# Side-chain changes in a minibinder against a Parascaris DUF148 protein

A lone tryptophan sits among the hydrophobic residues of a largely helical site on the DUF148 domain-containing protein of *Parascaris univalens*. This protein is the target of a 64-residue, two-helix minibinder.

Target sequence: MQIMTEDLTTPNEAPTSNDEQVPHFIKNLNTESLQELEKILQDSSITKQQQEEAITEWANKQGGEIQELFKEEVKELHNVIETMNTKIDESDMDDVAKDAAHKMQAVFSDMGITVGENAQKLSTIMNSLSTEDQGQVNEFLFSMIKPIIDLTQSK

Starting binder: SITRIGRALASLETARLGLGFLKRIKRRAEERGEEVSEDLEELFERLKRRARRAIEEALEEMRQ

Predicted starting complex, target first:
């Protein structure tokens, strides 16, 4: 009596449905991974350096391509911050507003403070200004991040 | 309030990092002809809404 011998799979059988269901690039970006990323982004008790390191480690778990994309984002962010003082000096803000913007640039550059401390320091600087100077600084800051602002308003 | 402005700016800074990162992921997936998951799109939309609210709060605070 032969046990049922089934020809289950041959070398020429069509690829599994995996190739058609889940793209290789973003396969590891599942619900649990994305919830983890969101928690890191929401944690105001870690330093900005720790936040970058946590997202970098998260990205490494997803794969080298995801890690590379985060490195590119971080580089662009730091470049914006590094060029900010020149842009402040070139702006038409008054001297009091420019001085405040320079102080804010120092806060943006300080990776050793927590996300929460960052918010408090920026608030303290803004509150030292007249309403008119606050408007000048805020308009300048929005111009520095205009691509992100435009993104929030697109469909 | 003092805390509201600082919180709004910090929220915008955090959303910028996340939005920029997720936009790069979405763009790379598009370049490769790959679809992003519903969960990724939902996270992206949540970050956009948070950033939009932070912008509105900052502008509203200065009108006082």

All structures and outcomes here come from prediction, and none rests on a binding measurement.

In the starting complex, binder F21 lies against that tryptophan, target W58, and its neighbors I55, I66, L69 and F70. The binder's first helix supplies most of the interface, with the second contacting its flanks. Each mutant is built on, and compared with, the working design, meaning the best design up to that point.

## R63A

R63A is expected to leave affinity for the target intact. Neither arginine nor alanine makes a steady contact from this position in the binder's C-terminal tail, so there is probably little to lose. The starting binder remains the working design.

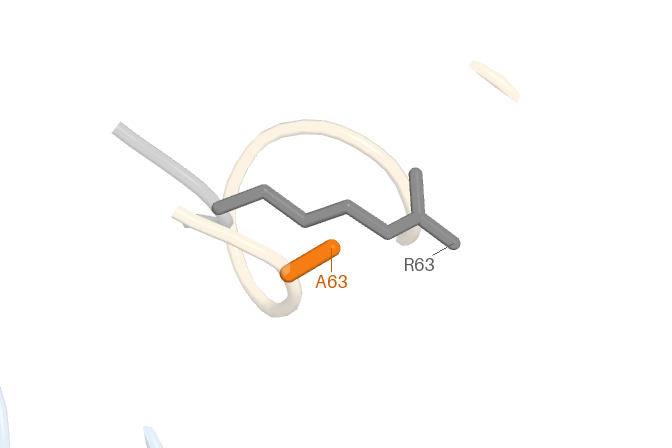
R63A, with the old side chain in gray and the new one in orange; target residues, blue in other close-ups, are too distant to appear. Only one of the repeated predictions is pictured each time, with dashes for its possible hydrogen bonds; some don't hold up in repeat predictions, and the text doesn't count them.

## E13Q

Given E13Q, the model would expect improved binding. In the first helix, the glutamate forms a salt bridge with target K48, hydrogen-bonds to N118 and rests against F108. Glutamine gives up the salt bridge, retains the other contacts and adds a hydrogen bond to the F108 backbone.

An amide can donate a hydrogen bond where a carboxylate cannot, and it costs less to bury beside an aromatic ring, which may explain the gain. E13Q enters the working design.

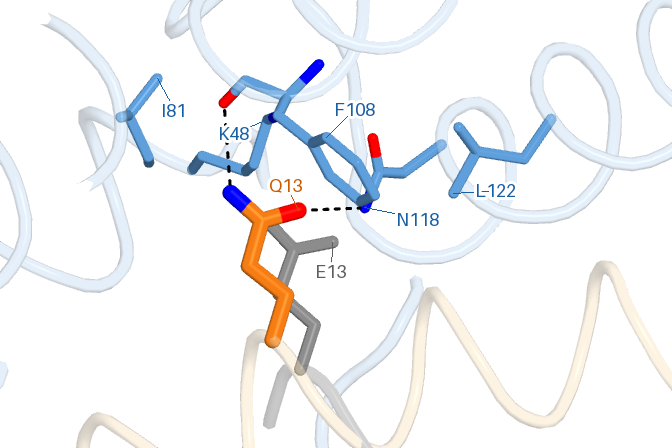
E13Q among target K48, I81, F108, N118 and L122.

## I5F/L43K

I5F/L43K is predicted to make a much weaker binder. F5, early in the first helix, keeps the isoleucine's contact with target M126 and reaches N138. K43, in the second helix, stays against target L34 and forms a salt bridge with E38. Meanwhile, binder I2 and T3 lose their hold on target Q120 and S123. The larger ring may unseat the N-terminus, but the two changes cannot be separated, and both are dropped.

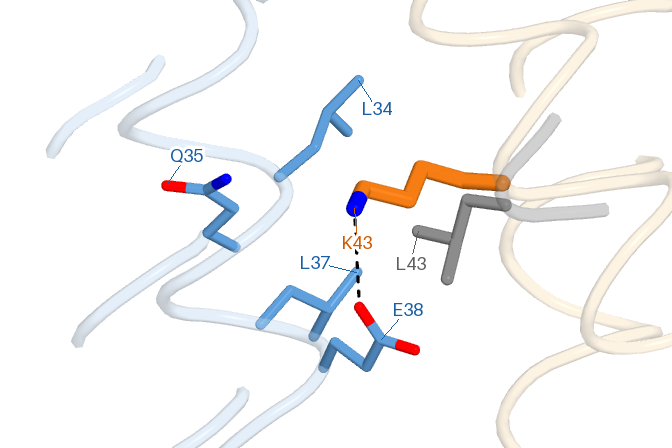
L43K beside target L34, Q35, L37 and E38.

## M62I

With M62I in place, the binder roughly matches the working design in predicted affinity. At the end of the second helix, methionine touches target N138 and F142, whereas the shorter isoleucine touches only N138. The F142 contact appears dispensable here, and the change is not kept.

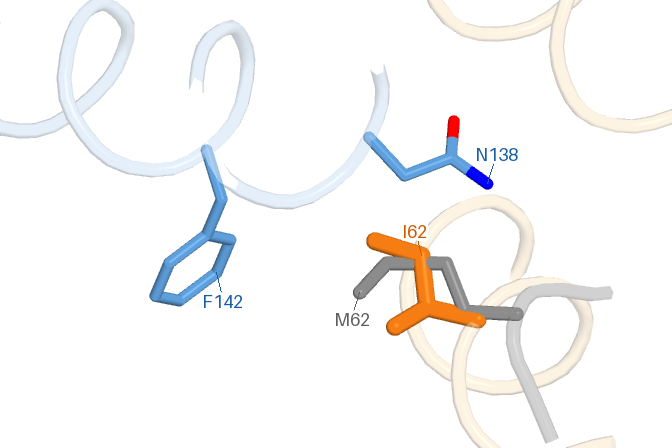
M62I next to target N138 and F142.

## I5T/F44D

For the I5T/F44D mutant, the computed strength of binding persists. Threonine only grazes target M126 and N138, loosening the isoleucine's contact with M126. In the second helix, F44 brushes target L151, S154 and K155, while aspartate has no steady partner. Threonine shares isoleucine's branching at the beta carbon, which may make it an adequate substitute. Neither change is retained.

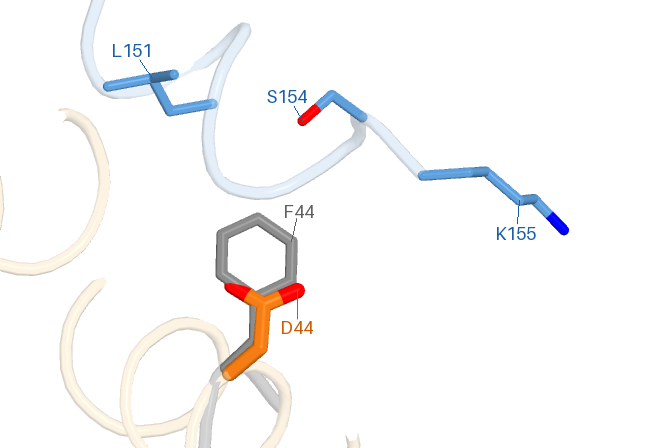
F44D near target L151, S154 and K155.

## I2P

Predicted affinity after I2P is essentially unchanged. The isoleucine, in the binder's N-terminal loop, lies against target Q120; proline loses this contact and only skims S123. This side chain seems to contribute little, and the working design stays as it is.

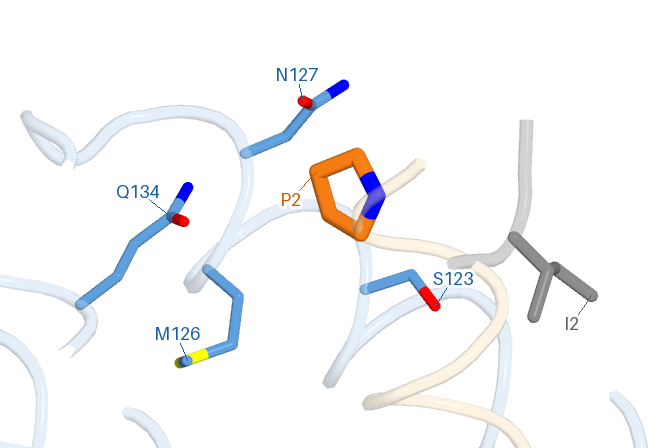
I2P, with the old binder overlaid on the new pose, near target S123, M126, N127 and Q134.

## R28I

R28I is expected to have little effect on affinity. Isoleucine preserves the arginine's contacts with target F25 and L69 but cannot form its salt bridge with E65. Nonpolar contact may be enough at this point on the first helix, and binder L9 and L17 also gain contacts with target F108 and V74, respectively. The change is not adopted.

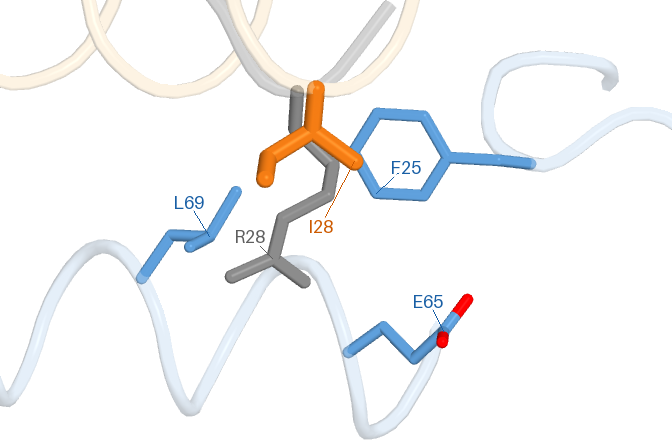
R28I facing target F25, E65 and L69.

## G18Y

Given G18Y, the model would expect binding to stay about the same. The first-helix glycine has only marginal contact with target L41. Tyrosine reaches L37, L41, Q51 and I55 and hydrogen-bonds to Q51 and the L41 backbone. However, binder L43 and R50 lose their contacts with target L34 and Q42, perhaps offsetting the additions. Glycine is retained.

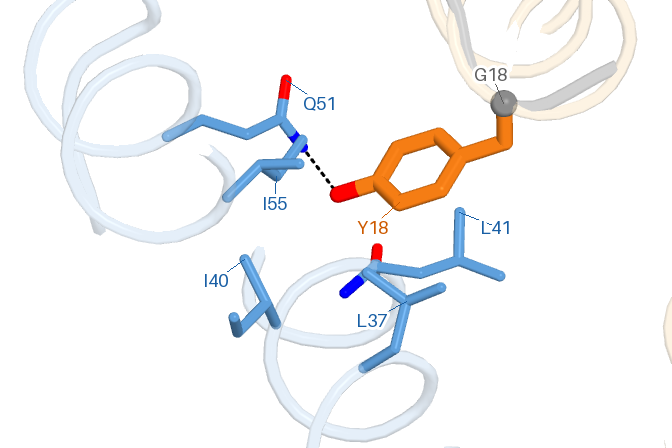
G18Y among target L37, I40, L41, Q51 and I55.

## T14H/L47V

T14H/L47V yields a stronger binder in the prediction. The first-helix threonine makes only glancing contact with target L41, Q51 and V115. Histidine settles against V115 and hydrogen-bonds to the backbone of target D43, while its own backbone bonds to Q51. Binder Q13 also gains a hydrogen bond to target K48.

In the second helix, leucine and valine alike only brush target L41. The histidine, a longer polar side chain able to reach the target's loop, is therefore the likelier source of the gain, although no mutant isolates it. Both changes join E13Q in the working design.

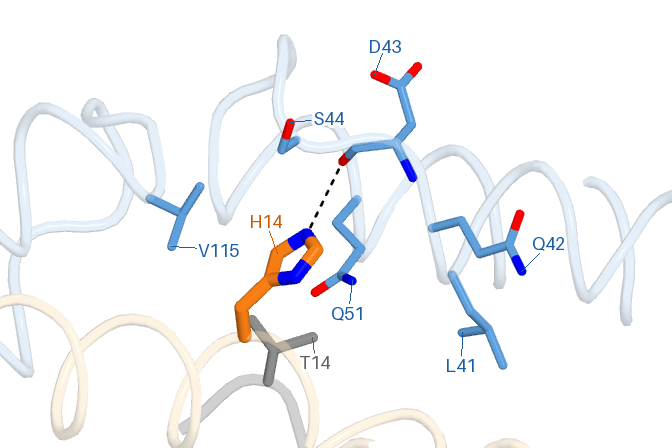
T14H with target L41, Q42, D43, S44, Q51 and V115.

## R7E/M62I

With R7E/M62I in place, the binder is modelled as level with the working design. Glutamate rests on target A119, which the first-helix arginine hardly reaches, and I62 keeps target N138 and F142 but loses L141. The binder's N-terminus trades contacts with target Q120 and S123 for backbone hydrogen bonds to N127 and Q134, suggesting that it has alternative ways to attach. Neither change is kept.

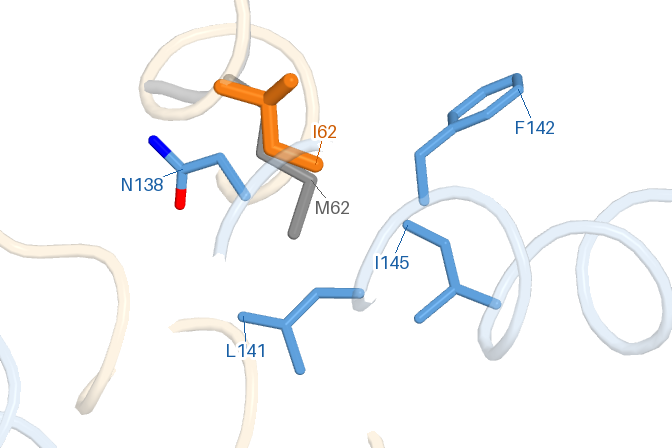
M62I beside target N138, L141, F142 and I145.

## L12F/G18K

For the L12F/G18K mutant, the predicted strength of binding shrinks. L12, in the first helix, contacts target I145 and I148; phenylalanine exchanges I145 for M144. K18 meets target L41 and bonds to its backbone, but binder H14 loses its bond to target D43. A poorer fit at position 12 or a charge beside a hydrophobic patch could be responsible. Both changes are discarded.

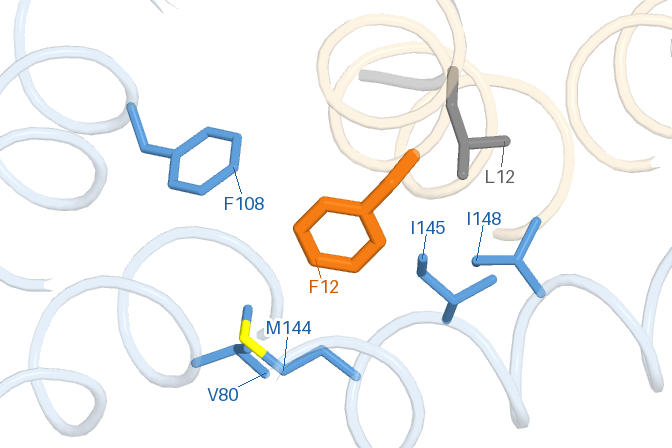
L12F among target V80, F108, M144, I145 and I148.

## I5N

Computed affinity after I5N is sharply reduced. Asparagine still touches target M126 and adds N138, but binder I2 and T3 lose contacts with target Q120 and S123. Polarity alone is an unlikely explanation, since threonine is tolerated in I5T/F44D. Asparagine lacks the beta branch and suits helices poorly, so it may support this end of the binder less well. Isoleucine stays.

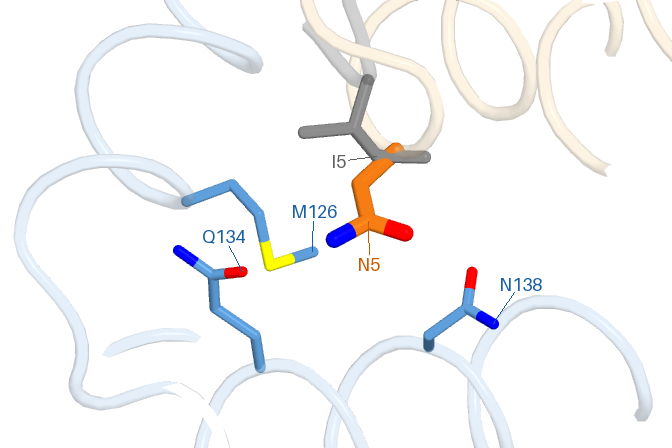
I5N near target M126, Q134 and N138.

## R16M

R16M is expected to preserve affinity. Arginine and methionine both lie against target L77 and I148, which suggests that this first-helix position uses the long nonpolar part of the side chain and can do without the charge. The working design keeps arginine.

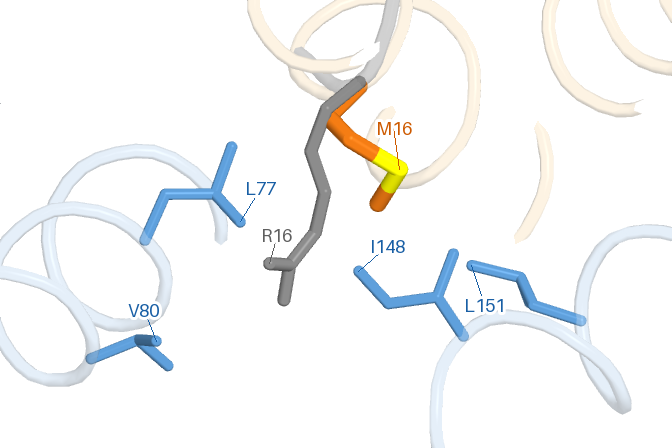
R16M against target L77, V80, I148 and L151.

## R7L/G20F

Given R7L/G20F, the model would expect greatly diminished binding. Leucine loses the arginine's faint contacts with target A119 and S123. Midway along the first helix, G20 just skirts target E73 and L151, whereas phenylalanine presses against these and P147 and I148. Hydrogen bonds from binder T3 to target S123 and from binder H14 to target D43 disappear. The ring may wedge the helix out of position, though L7 could also contribute. Neither change is carried forward.

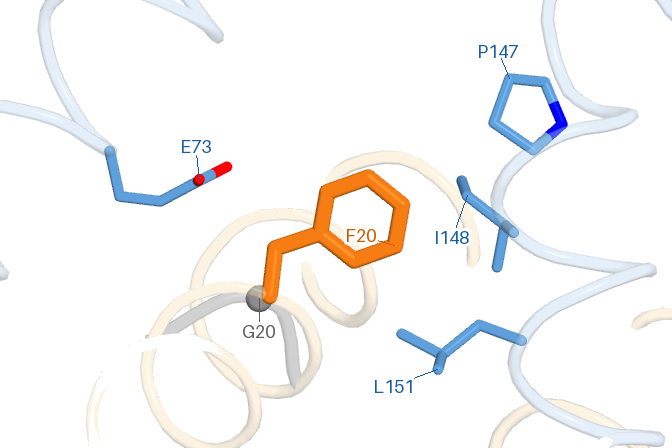
G20F beside target E73, P147, I148 and L151.

## L12M/A51V

L12M/A51V leaves a weaker binder by prediction. Methionine holds target I145 but loses I148, while valine, in the second helix, makes firmer contact with target T152 than alanine does. As with L12F, the replacement engages only part of the patch that leucine spans. That may matter, but neither substitution at position 12 is tested alone. The pair is set aside.

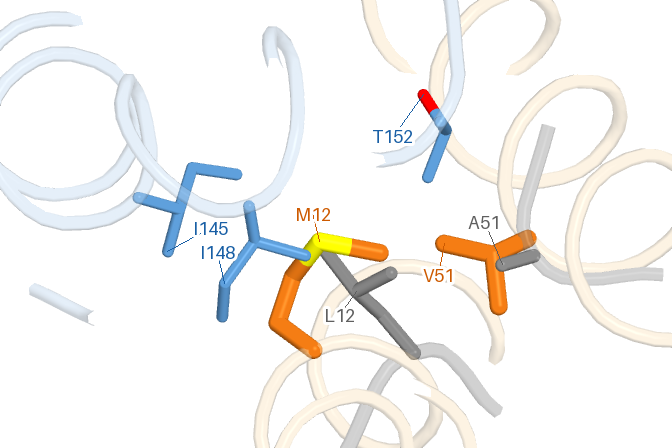
L12M/A51V with target I145, I148 and T152.

## G20Y/I25Y

With G20Y/I25Y in place, the binder is predicted to underperform the working design. Y20 extends from the glycine position onto target E73, I148 and L151. Y25 keeps the isoleucine's contact with target I66, adds I26, L29 and L69, and bonds to the K27 and L29 backbone. Farther back along the same helix, binder I5, L12 and L17 lose target M126, I145 and L77, respectively. The added bulk may shift the helix, and both tyrosines are dropped.

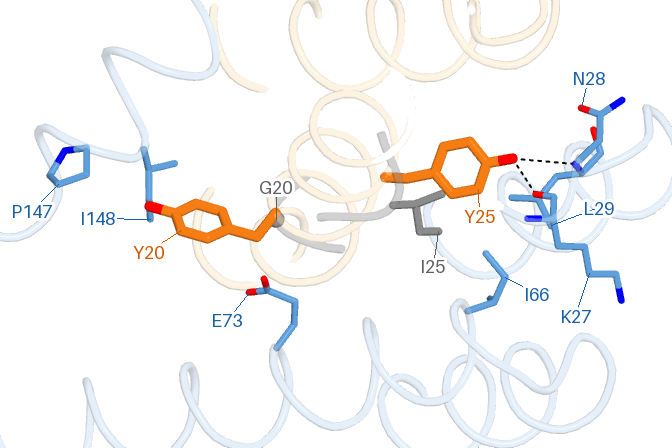
G20Y/I25Y among target K27, N28, L29, I66, E73, P147 and I148.

## Q13Y/R28I

For the Q13Y/R28I mutant, modelled binding strength falls steeply. Tyrosine contacts target K48, L77, I81 and F108 but forfeits the glutamine's hydrogen bonds to K48, N118 and the F108 backbone. I28 gives up salt bridges with target E65 and E72. Because R28I alone is neutral in an earlier working design, the loss of the amide at position 13 is the probable cause. Neither change is retained.

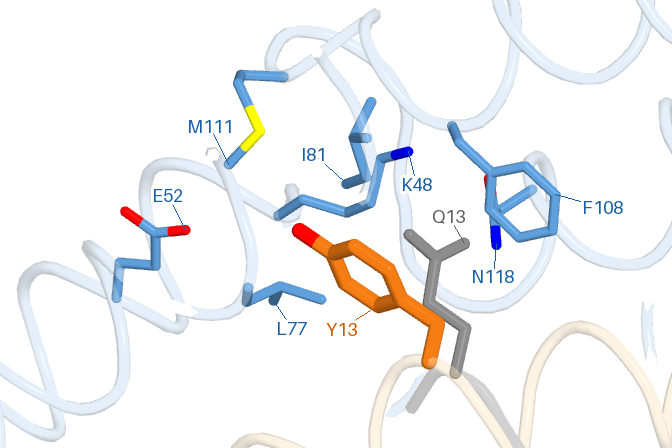
Q13Y surrounded by target K48, E52, L77, I81, F108, M111 and N118.

## L19F

Predicted affinity after L19F is about the same. On the first helix, phenylalanine keeps the leucine's contact with target L151 and adds T152. Binder K26 and K48 lose hydrogen bonds to the backbone of the target's C-terminal tail, which may cancel any benefit. Leucine remains.

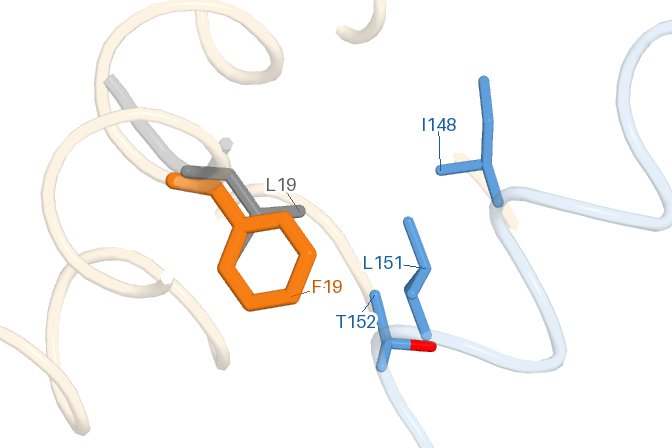
L19F next to target I148, L151 and T152.

## I5A

I5A is expected to lower affinity for the target. Alanine has no steady contact with target M126, and binder I2 and T3 again lose contacts with target Q120 and S123. Alanine favors helices, so the result points to a role for side-chain shape beyond helix stability. The change is not kept.

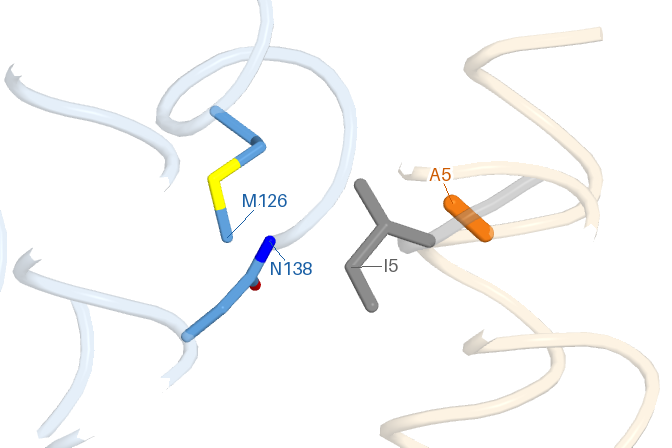
I5A near target M126 and N138.

## Final design and preferences of the target

The best design overall is E13Q/T14H/L47V. It is predicted to bind far better than the starting binder, and its interface is modelled with confidence.

Final binder: SITRIGRALASLQHARLGLGFLKRIKRRAEERGEEVSEDLEELFERVKRRARRAIEEALEEMRQ

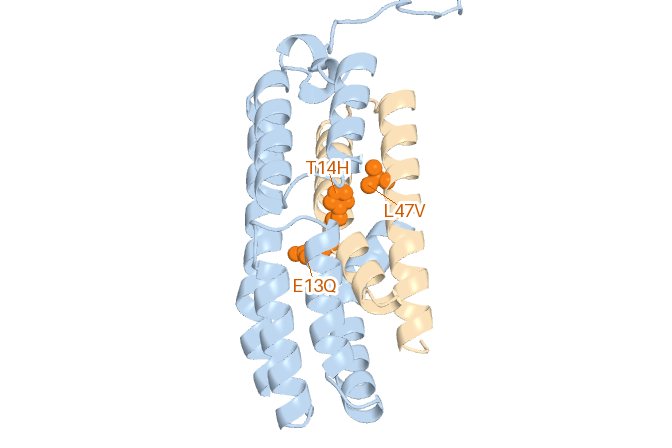
The final complex, with the target in pale blue, the binder in pale orange and the side chains that differ from the start as orange spheres.

The predictions favor a hydrophobic first-helix face with well-placed polar groups. Binder L17 and F21 occupy the patch around target I55 and F70, while binder R24 pairs with target E72, E73 and E76. These positions are never varied, so their importance is inferred from contacts.

Position 13 favors a neutral amide that can bond to target K48, N118 and the F108 backbone. Histidine at 14, introduced together with valine at 47, reaches the target's D43 loop. Position 5 appears to need a compact, beta-branched side chain near target M126, and leucine at 12 spans target I145 and I148. Positions 16 and 28 accept nonpolar replacements for arginine, and positions 2, 62 and 63 tolerate the changes tried.

The predictions argue against asparagine or alanine at 5 and, on the evidence of paired changes, against aromatic rings at 5, 12, 13 and 20. Extra bulk is not rewarded for its own sake: larger side chains often add local contacts while others are lost elsewhere along the interface.